The site on molybdopterin-guanine dinucleotide biosynthesis protein B from Euryarchaeota posed a mixed chemical problem. Acidic helical surfaces lay alongside arginines and nonpolar loop residues, so a binder had to accommodate both signs of charge as well as hydrophobic surface. Variants of an antibody Fv were each compared with the template, the best design at that point. All structures and binding outcomes were computed, and none was tested experimentally.

Target: MKVIAVVGTKKTGKTTLVEALVRSLAKHGKVGTVKNMVDHPVDRGDTRRHFDAGADVVIGLGEARLLVRRDRGDLESALAELEREGMDYAVVEGFKNSSLFKIVMADIEVSNMVRRVRLPEVDEDLVAELAEMVRGMEDYKTAG

Starting Fv: VH: QVQLQESGPGLVKPSETLSLTCTVSGFSYTKYYDHWVRQAPGKGLEWLGVIDYDGRTSYNTPFTSRLTISVDTSKNQFSLKLSSVTAADTAVYYCARRSPSHRAHWGQGTLVTVSS VL: EIVLTQSPDFQSVTPKEKVTITCRASQSVFLPLHWYQQKPDQSPKLLIKHAWLRASGIPSRFSGSGSGTDFTLTINSLEAEDAATYYCQQIYSTPHTFGQGTKLEIK

Co-folded model of the target and the binder:
């Protein structure tokens, strides 16, 4: 599984680039994502009420399957799950302090920076080049 | 079709300033990185520096005190000035423009000779 | 500054042979390593970008591999027109240094 992170500060365009990369990579294989959601609730409405009442696992069946677990795990466990599900690519939004290779959208210093990109530069040609770069990366080794 | 053309004096005297202009045509993007690269006779390629579309520059370490790269967006031109030249600055000078997607376009190169 | 060291500096080669040129970086450059071909009195021509991706119009006999510090350009059936000087360049960080070059000549 090829893994790339998109990192930056608030309002730098991370989600815009993640969406574009997912769309491009999906032409070549299965794509999973992981998002650092410290400040964002995942779910609202009745399934959120089930979770708040103390349910350890909540499943919603609608247009798609929603799964909420009280045990959030960590980045490595999320990536292992995506690999186990047969994803060819994982695009991670956030986790700037991880050891992942990163596309950086802000003026910040991080480890394993592959490329710095500013939001006004994001177009079809740049996204295609970044996707080609990701497809040529070595597989990420998950802990299991 | 994108075309880059270097222009400027082919002969410069020692201690003077080498000045070159690169004129770009056919380039449709507003986001680009403009580079200068040189090659001394019989030697390899030497990256000199870059200017981005926001005017930010980065220069190769030996040239930080002598090199200025600038851009004139109204004329689709970017320029090189290298001060206090010596015979060691004799080279073919190339301009190049890259899009953020690394599509690169090179000029033909122009020989600049530093001689008294 | 990242120093790129190519090997060999010079090689005399026979047509249809496999040729391998290496580029070693003094520190990791991950994938942003490019290979250029330069024929006498011509501008450099991009062959390979991002270590392995052939540029548009480049014949399939040219390939690249590697990541981190050790990179290879391979020509898998040399043609007479491939006589040139080859350069690696890293664009991971400024300054965007070039290797010293590898000259290929036909026997």
């Amino acid at each position: 599984m090829k893994v790339i992170a998109v990192v930056g500060t608030k309002k730098t365009g991370k989600t815009t680039l993640v969406e574009a990369l997912v769309r491009s990579l999906a032409k070549h294989g299965k794509v999973g994502t992981v998002k650092n959601m410290v400040d964002h609730p995942v779910d609202r409405g009745d399934t959120r009420r089930h979770f708040d009442a103390g349910a350890d696992v909540v499943i919603g069946l609608g247009e798609a399957r929603l799964l909420v677990r009280r045990d959030r795990g960590d980045l490595e466990s999320a990536l292992a799950e995506l690999e186990r599900e047969g994803m060819d690519y994982a695009v991670v939004e956030g986790f700037k302090n991880s050891s992942l290779f990163k596309i950086v959208m802000a003026d910040i210093e991080v480890s394993n920076m592959v490329r710095r990109v500013r939001l006004p530069e994001v177009d079809e040609d740049l996204v295609a080049e970044l996707a080609e770069m990701v497809r040529g990366m070595e597989d990420y080794k998950t802990a299991g | 079709q994108v075309q880059l053309q270097e222009s400027g004096p082919g002969l410069v005297k020692p201690s003077e300033t080498l000045s070159l202009t690169c004129t770009v045509s056919g380039f449709s993007y507003t986001k680009y990185y403009d580079h200068w690269v040189r090659q001394a006779p019989g030697k390899g390629l030497e990256w000199l520096g870059v200017i981005d579309y926001d005017g930010r520059t980065s220069y190769n370490t030996p040239f930080t005190s002598r090199l200025t790269i600038s851009v004139d967006t109204s004329k689709n031109q970017f320029s090189l000035k290298l001060s206090s030249v010596t015979a060691a600055d004799t080279a073919v000078y190339y301009c190049a423009r890259r899009s953020p997607s690394h599509r690169a376009h090179w000029g033909q190169g122009t020989l600049v000779t530093v001689s008294s | 500054e990242i120093v790129l060291t190519q090997s060999p500096d010079f090689q005399s080669v026979t047509p249809k042979e496999k040729v391998t040129i290496t580029c070693r970086a003094s520190q990791s450059v991950f994938l942003p390593l490019h290979w250029y071909q330069q024929k006498p009195d011509q501008s450099p021509k991009l062959l390979i970008k991002h270590a392995w991706l052939r540029a548009s119009g480049i014949p399939s006999r040219f390939s690249g591999s590697g990541s981190g510090t050790d990179f290879t350009l391979t020509i898998n059936s040399l043609e007479a027109e491939d006589a040139a000087t080859y350069y690696c360049q890293q664009i991971y960080s400024t300054p965007h240094t070039f290797g010293q070059g590898t000259k290929l000549e036909i026997k």

The prefixes H: and L: mark the binder's heavy and light chains, and unprefixed residues belong to the target. Numbering is sequential along each chain rather than by an antibody scheme.

## Variant 1: L:Y92L

L:Y92 in CDR-L3 rested against M113. With L:Y92L, the predicted hold on the target was essentially unchanged, and the template was retained. The leucine touched M113 and V114, and L:L31 gained contact with M133. A smaller nonpolar side chain apparently sufficed here, although the added contacts brought no clear benefit.

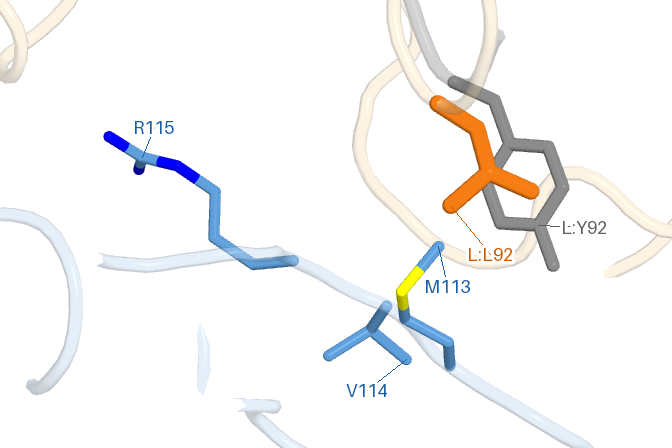
L:Y92L beside M113, V114 and R115, with the old side chain gray, the new one orange and target residues blue. Dashes in these pictures mark polar contacts in a single prediction; the text goes by what most predictions agree on, which may be fewer bonds.

## Variant 2: H:D54Q

H:D54 in CDR-H2 formed a salt bridge with R118. H:D54Q was predicted to be strongly unfavorable for binding. The variant could not be placed reliably on the target. Glutamine is longer than aspartate and uncharged, so loss of the ion pair was a likely cause.

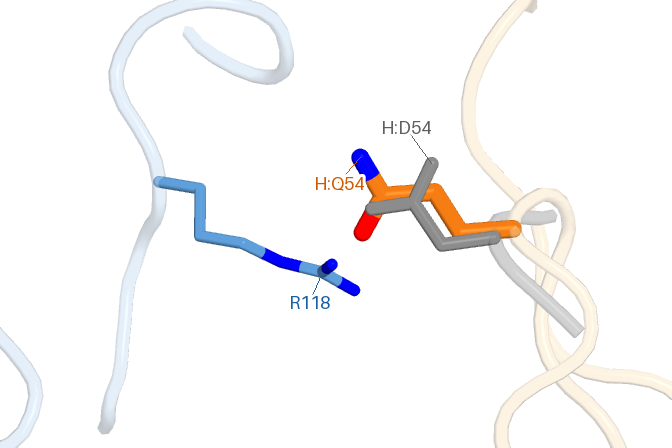
H:D54Q near R118, with the variant laid onto the template's pose.

## Variant 3: H:P100E

H:P100 in CDR-H3 lay against E121, and its backbone hydrogen-bonded to R115. H:P100E gave a far looser predicted binder than the template. No dependable binding geometry emerged. Removing the proline ring may have freed the backbone that met R115, while the new carboxylate may have repelled E121.

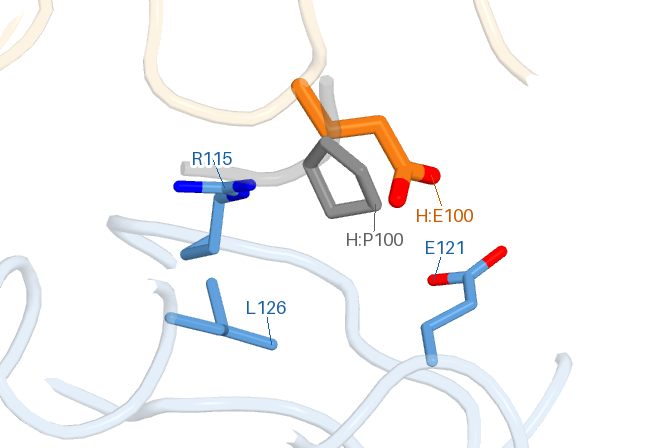
H:P100E with R115, E121 and L126.

## Variant 4: H:R56D

H:R56 in CDR-H2 held a positive charge close to that of R118. Our calculations indicated that H:R56D disfavored complex formation. The modelled complex was uncertain, and the earlier contacts did not explain why removing an apparent repulsion should hurt. One possibility was excess negative charge in a loop already carrying H:D52 and H:D54.

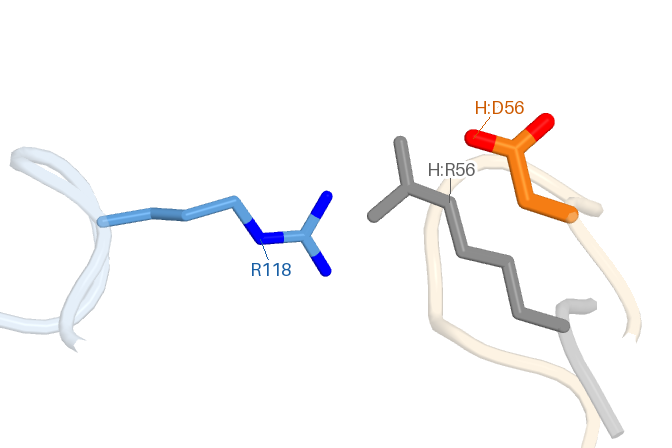
H:R56D shown with R118.

## Variant 5: H:S101F

H:S101 in CDR-H3 sat against the helical residue D125. With H:S101F, the modelled binder appeared to bind much less tightly. Its position on the target was poorly defined. A phenyl ring probably needed more room than serine had occupied, and it offered no polar partner to the acidic surface.

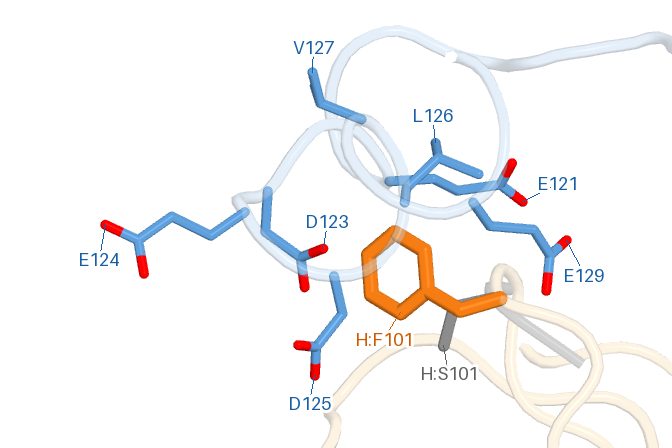
H:S101F laid onto the template's pose, with nearby target residues including E121, D125, L126 and E129.

## Variant 6: L:W52L

L:W52 in CDR-L2 covered G136, a helical position with no side chain. With L:W52L, the binder was predicted to hold the target about as firmly, and the template stood. Leucine only grazed G136, which suggested that the large indole had contributed little net benefit.

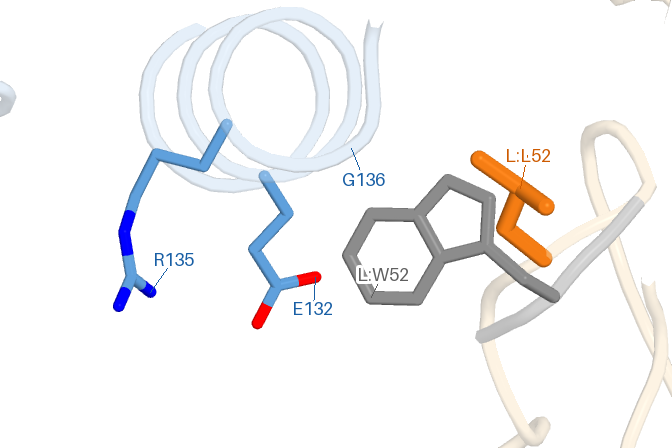
L:W52L with E132, R135 and G136.

## Variant 7: H:S101Y

H:S101Y replaced the CDR-H3 serine adjoining D125 with tyrosine. The computed hold on the target loosened sharply. No trustworthy arrangement of the complex was obtained. Since a hydroxyl did not rescue the aromatic ring, bulk seemed a likelier problem than polarity alone.

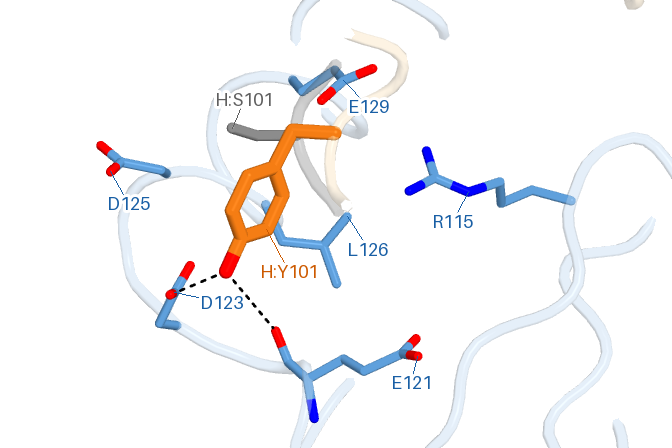
H:S101Y among target residues including R115, E121, D125 and E129.

## Variant 8: L:W52F

L:W52F put a smaller aromatic ring in place of the tryptophan over G136. The predicted effect on binding was favorable, and the substitution was carried forward. Phenylalanine kept the G136 contact and also reached M133. Its compact, flat ring may have fitted the helix better than either indole or branched leucine.

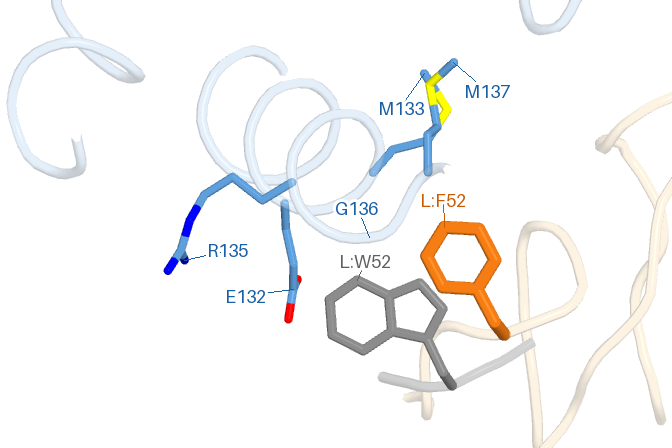
L:W52F with E132, M133, R135, G136 and M137.

## Variant 9: H:S101N

In the updated template, H:S101 contacted both D125 and E129. H:S101N yielded a binder predicted to be far looser than that template. New contacts could not be assigned with confidence. Even a modestly larger polar residue fared poorly, as the aromatics had, consistent with a tight space suited to serine.

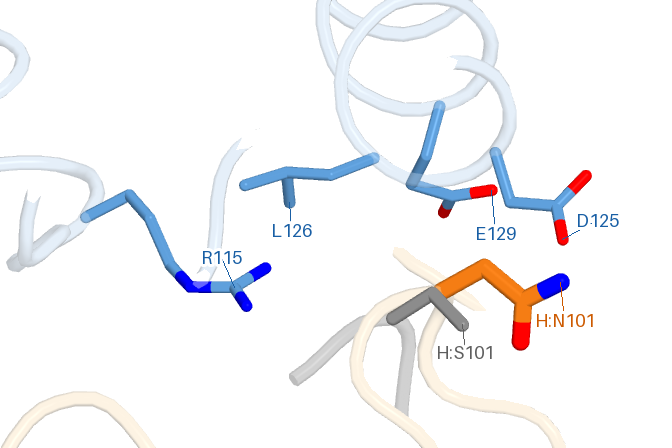
H:S101N with R115, D125, L126 and E129.

## Variant 10: L:F30V

L:F30 in CDR-L1 leaned on the loop residue N112. Our calculations indicated that L:F30V favored complex formation, and it entered the template. Valine touched the target's F101 as well as N112, and L:H50 gained contact with M133. The smaller side chain may have let the light chain settle closer to these nonpolar residues.

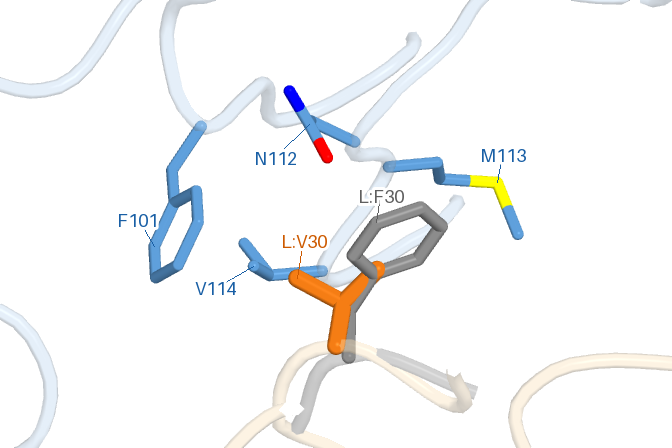
L:F30V with target residues F101, N112, M113 and V114.

## Variant 11: H:Y33E

H:Y33 in CDR-H1 hydrogen-bonded to R118 and E121 and also pressed against the latter. With H:Y33E, the modelled binder appeared to bind about as tightly, so tyrosine was kept. Glutamate made no persistent target contact. The lost bonds were apparently dispensable, perhaps because H:Y53 could engage the same two residues.

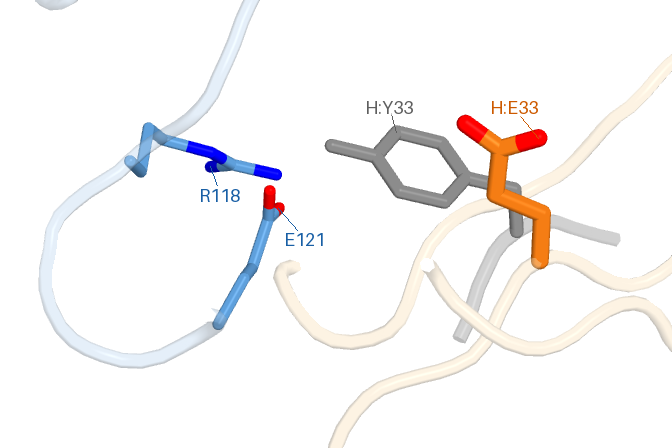
H:Y33E with R118 and E121.

## Variant 12: H:R98L

H:R98 in CDR-H3 lay near the similarly charged R115. With H:R98L, the binder was predicted to hold the target more firmly, and this variant became the template. Leucine had no stable contact with the target, so the gain plausibly came from relieving repulsion. An effect on loop shape was also possible.

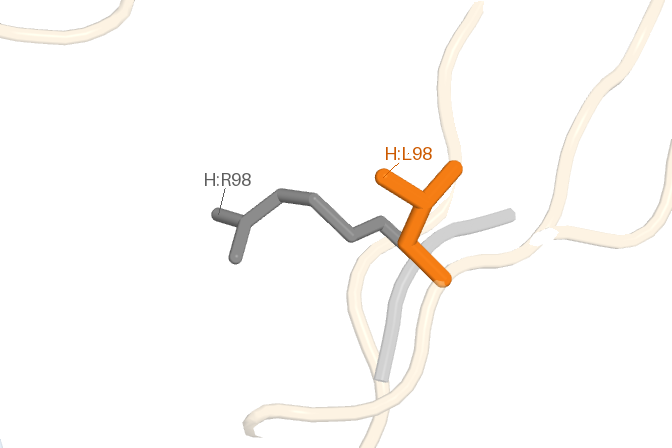
H:R98L, with no target residue close enough to be drawn.

## Variant 13: L:F52T

L:F52 in CDR-L2 by now spanned M133, G136 and M137. With L:F52T, the predicted hold on the target loosened greatly, and phenylalanine was retained. The binding mode became uncertain. Short, polar threonine probably could not cover this methionine-rich patch, where the larger hydrophobic residues had all been tolerated.

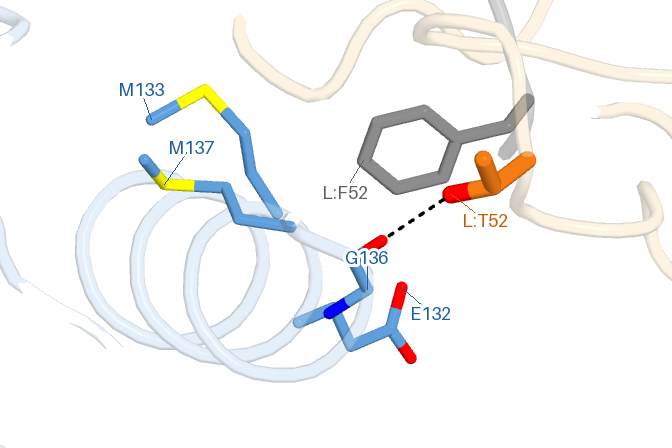
L:F52T with E132, M133, G136 and M137.

## Variant 14: L:P32N

L:P32 in CDR-L1 abutted V114. L:P32N was computed to be favorable for binding and was adopted. Asparagine preserved the V114 contact and hydrogen-bonded to the backbone of M113, while L:L31 gained contact with the target's F101. The likely benefit was a polar partner for the target's main chain, possibly helped by release of proline's constraint on the loop.

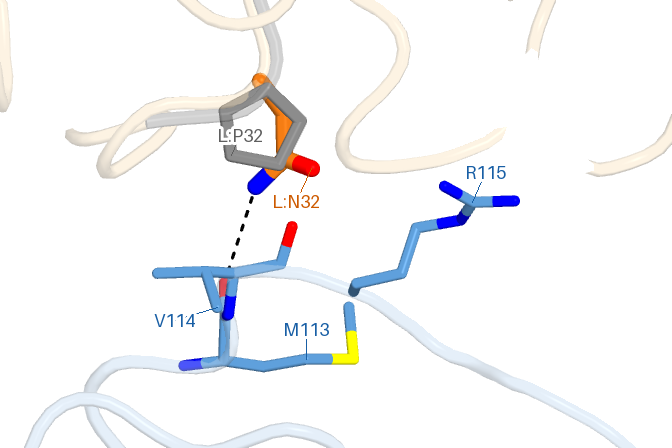
L:P32N with M113, V114 and R115.

## Final design and site preferences

The best design combined H:R98L/L:F30V/L:P32N/L:W52F. Its predicted binding was far better than that of the starting Fv, and its interface was modelled with confidence.

Final Fv: VH: QVQLQESGPGLVKPSETLSLTCTVSGFSYTKYYDHWVRQAPGKGLEWLGVIDYDGRTSYNTPFTSRLTISVDTSKNQFSLKLSSVTAADTAVYYCARLSPSHRAHWGQGTLVTVSS VL: EIVLTQSPDFQSVTPKEKVTITCRASQSVVLNLHWYQQKPDQSPKLLIKHAFLRASGIPSRFSGSGSGTDFTLTINSLEAEDAATYYCQQIYSTPHTFGQGTKLEIK

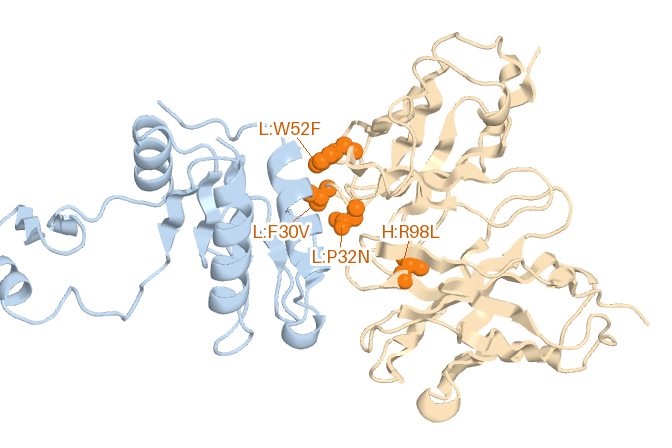
The whole final complex, with the target pale blue, the binder pale orange and side chains that differ from the start as orange spheres.

On the charged part of the site, the predictions favored an acidic and aromatic CDR-H2, with H:D52 and H:D54 paired to R118 and H:Y53 bonded to R118 and E121. In CDR-H3, they favored proline at H:100, a small serine at H:101 and uncharged leucine over arginine at H:98. The acidic helical surface was met by H:R103 at D125 and by H:H102, L:K49 and L:H50 at E129. These four residues, like H:D52 and H:Y53, were never varied, so their importance was inferred from contacts alone.

On the nonpolar part, the predictions favored a compact valine at L:30 near the target's F101, an asparagine at L:32 for the M113 backbone, and a phenyl ring at L:52 over M133, G136 and M137. L:L31 and L:L53 added packing around M133. Leucine at L:92 and glutamate at H:33 were tolerated without gain. The predictions disfavored replacing H:D54 with a neutral amide, placing an acid at H:56 or H:100, enlarging H:S101, and putting a small polar residue at L:52.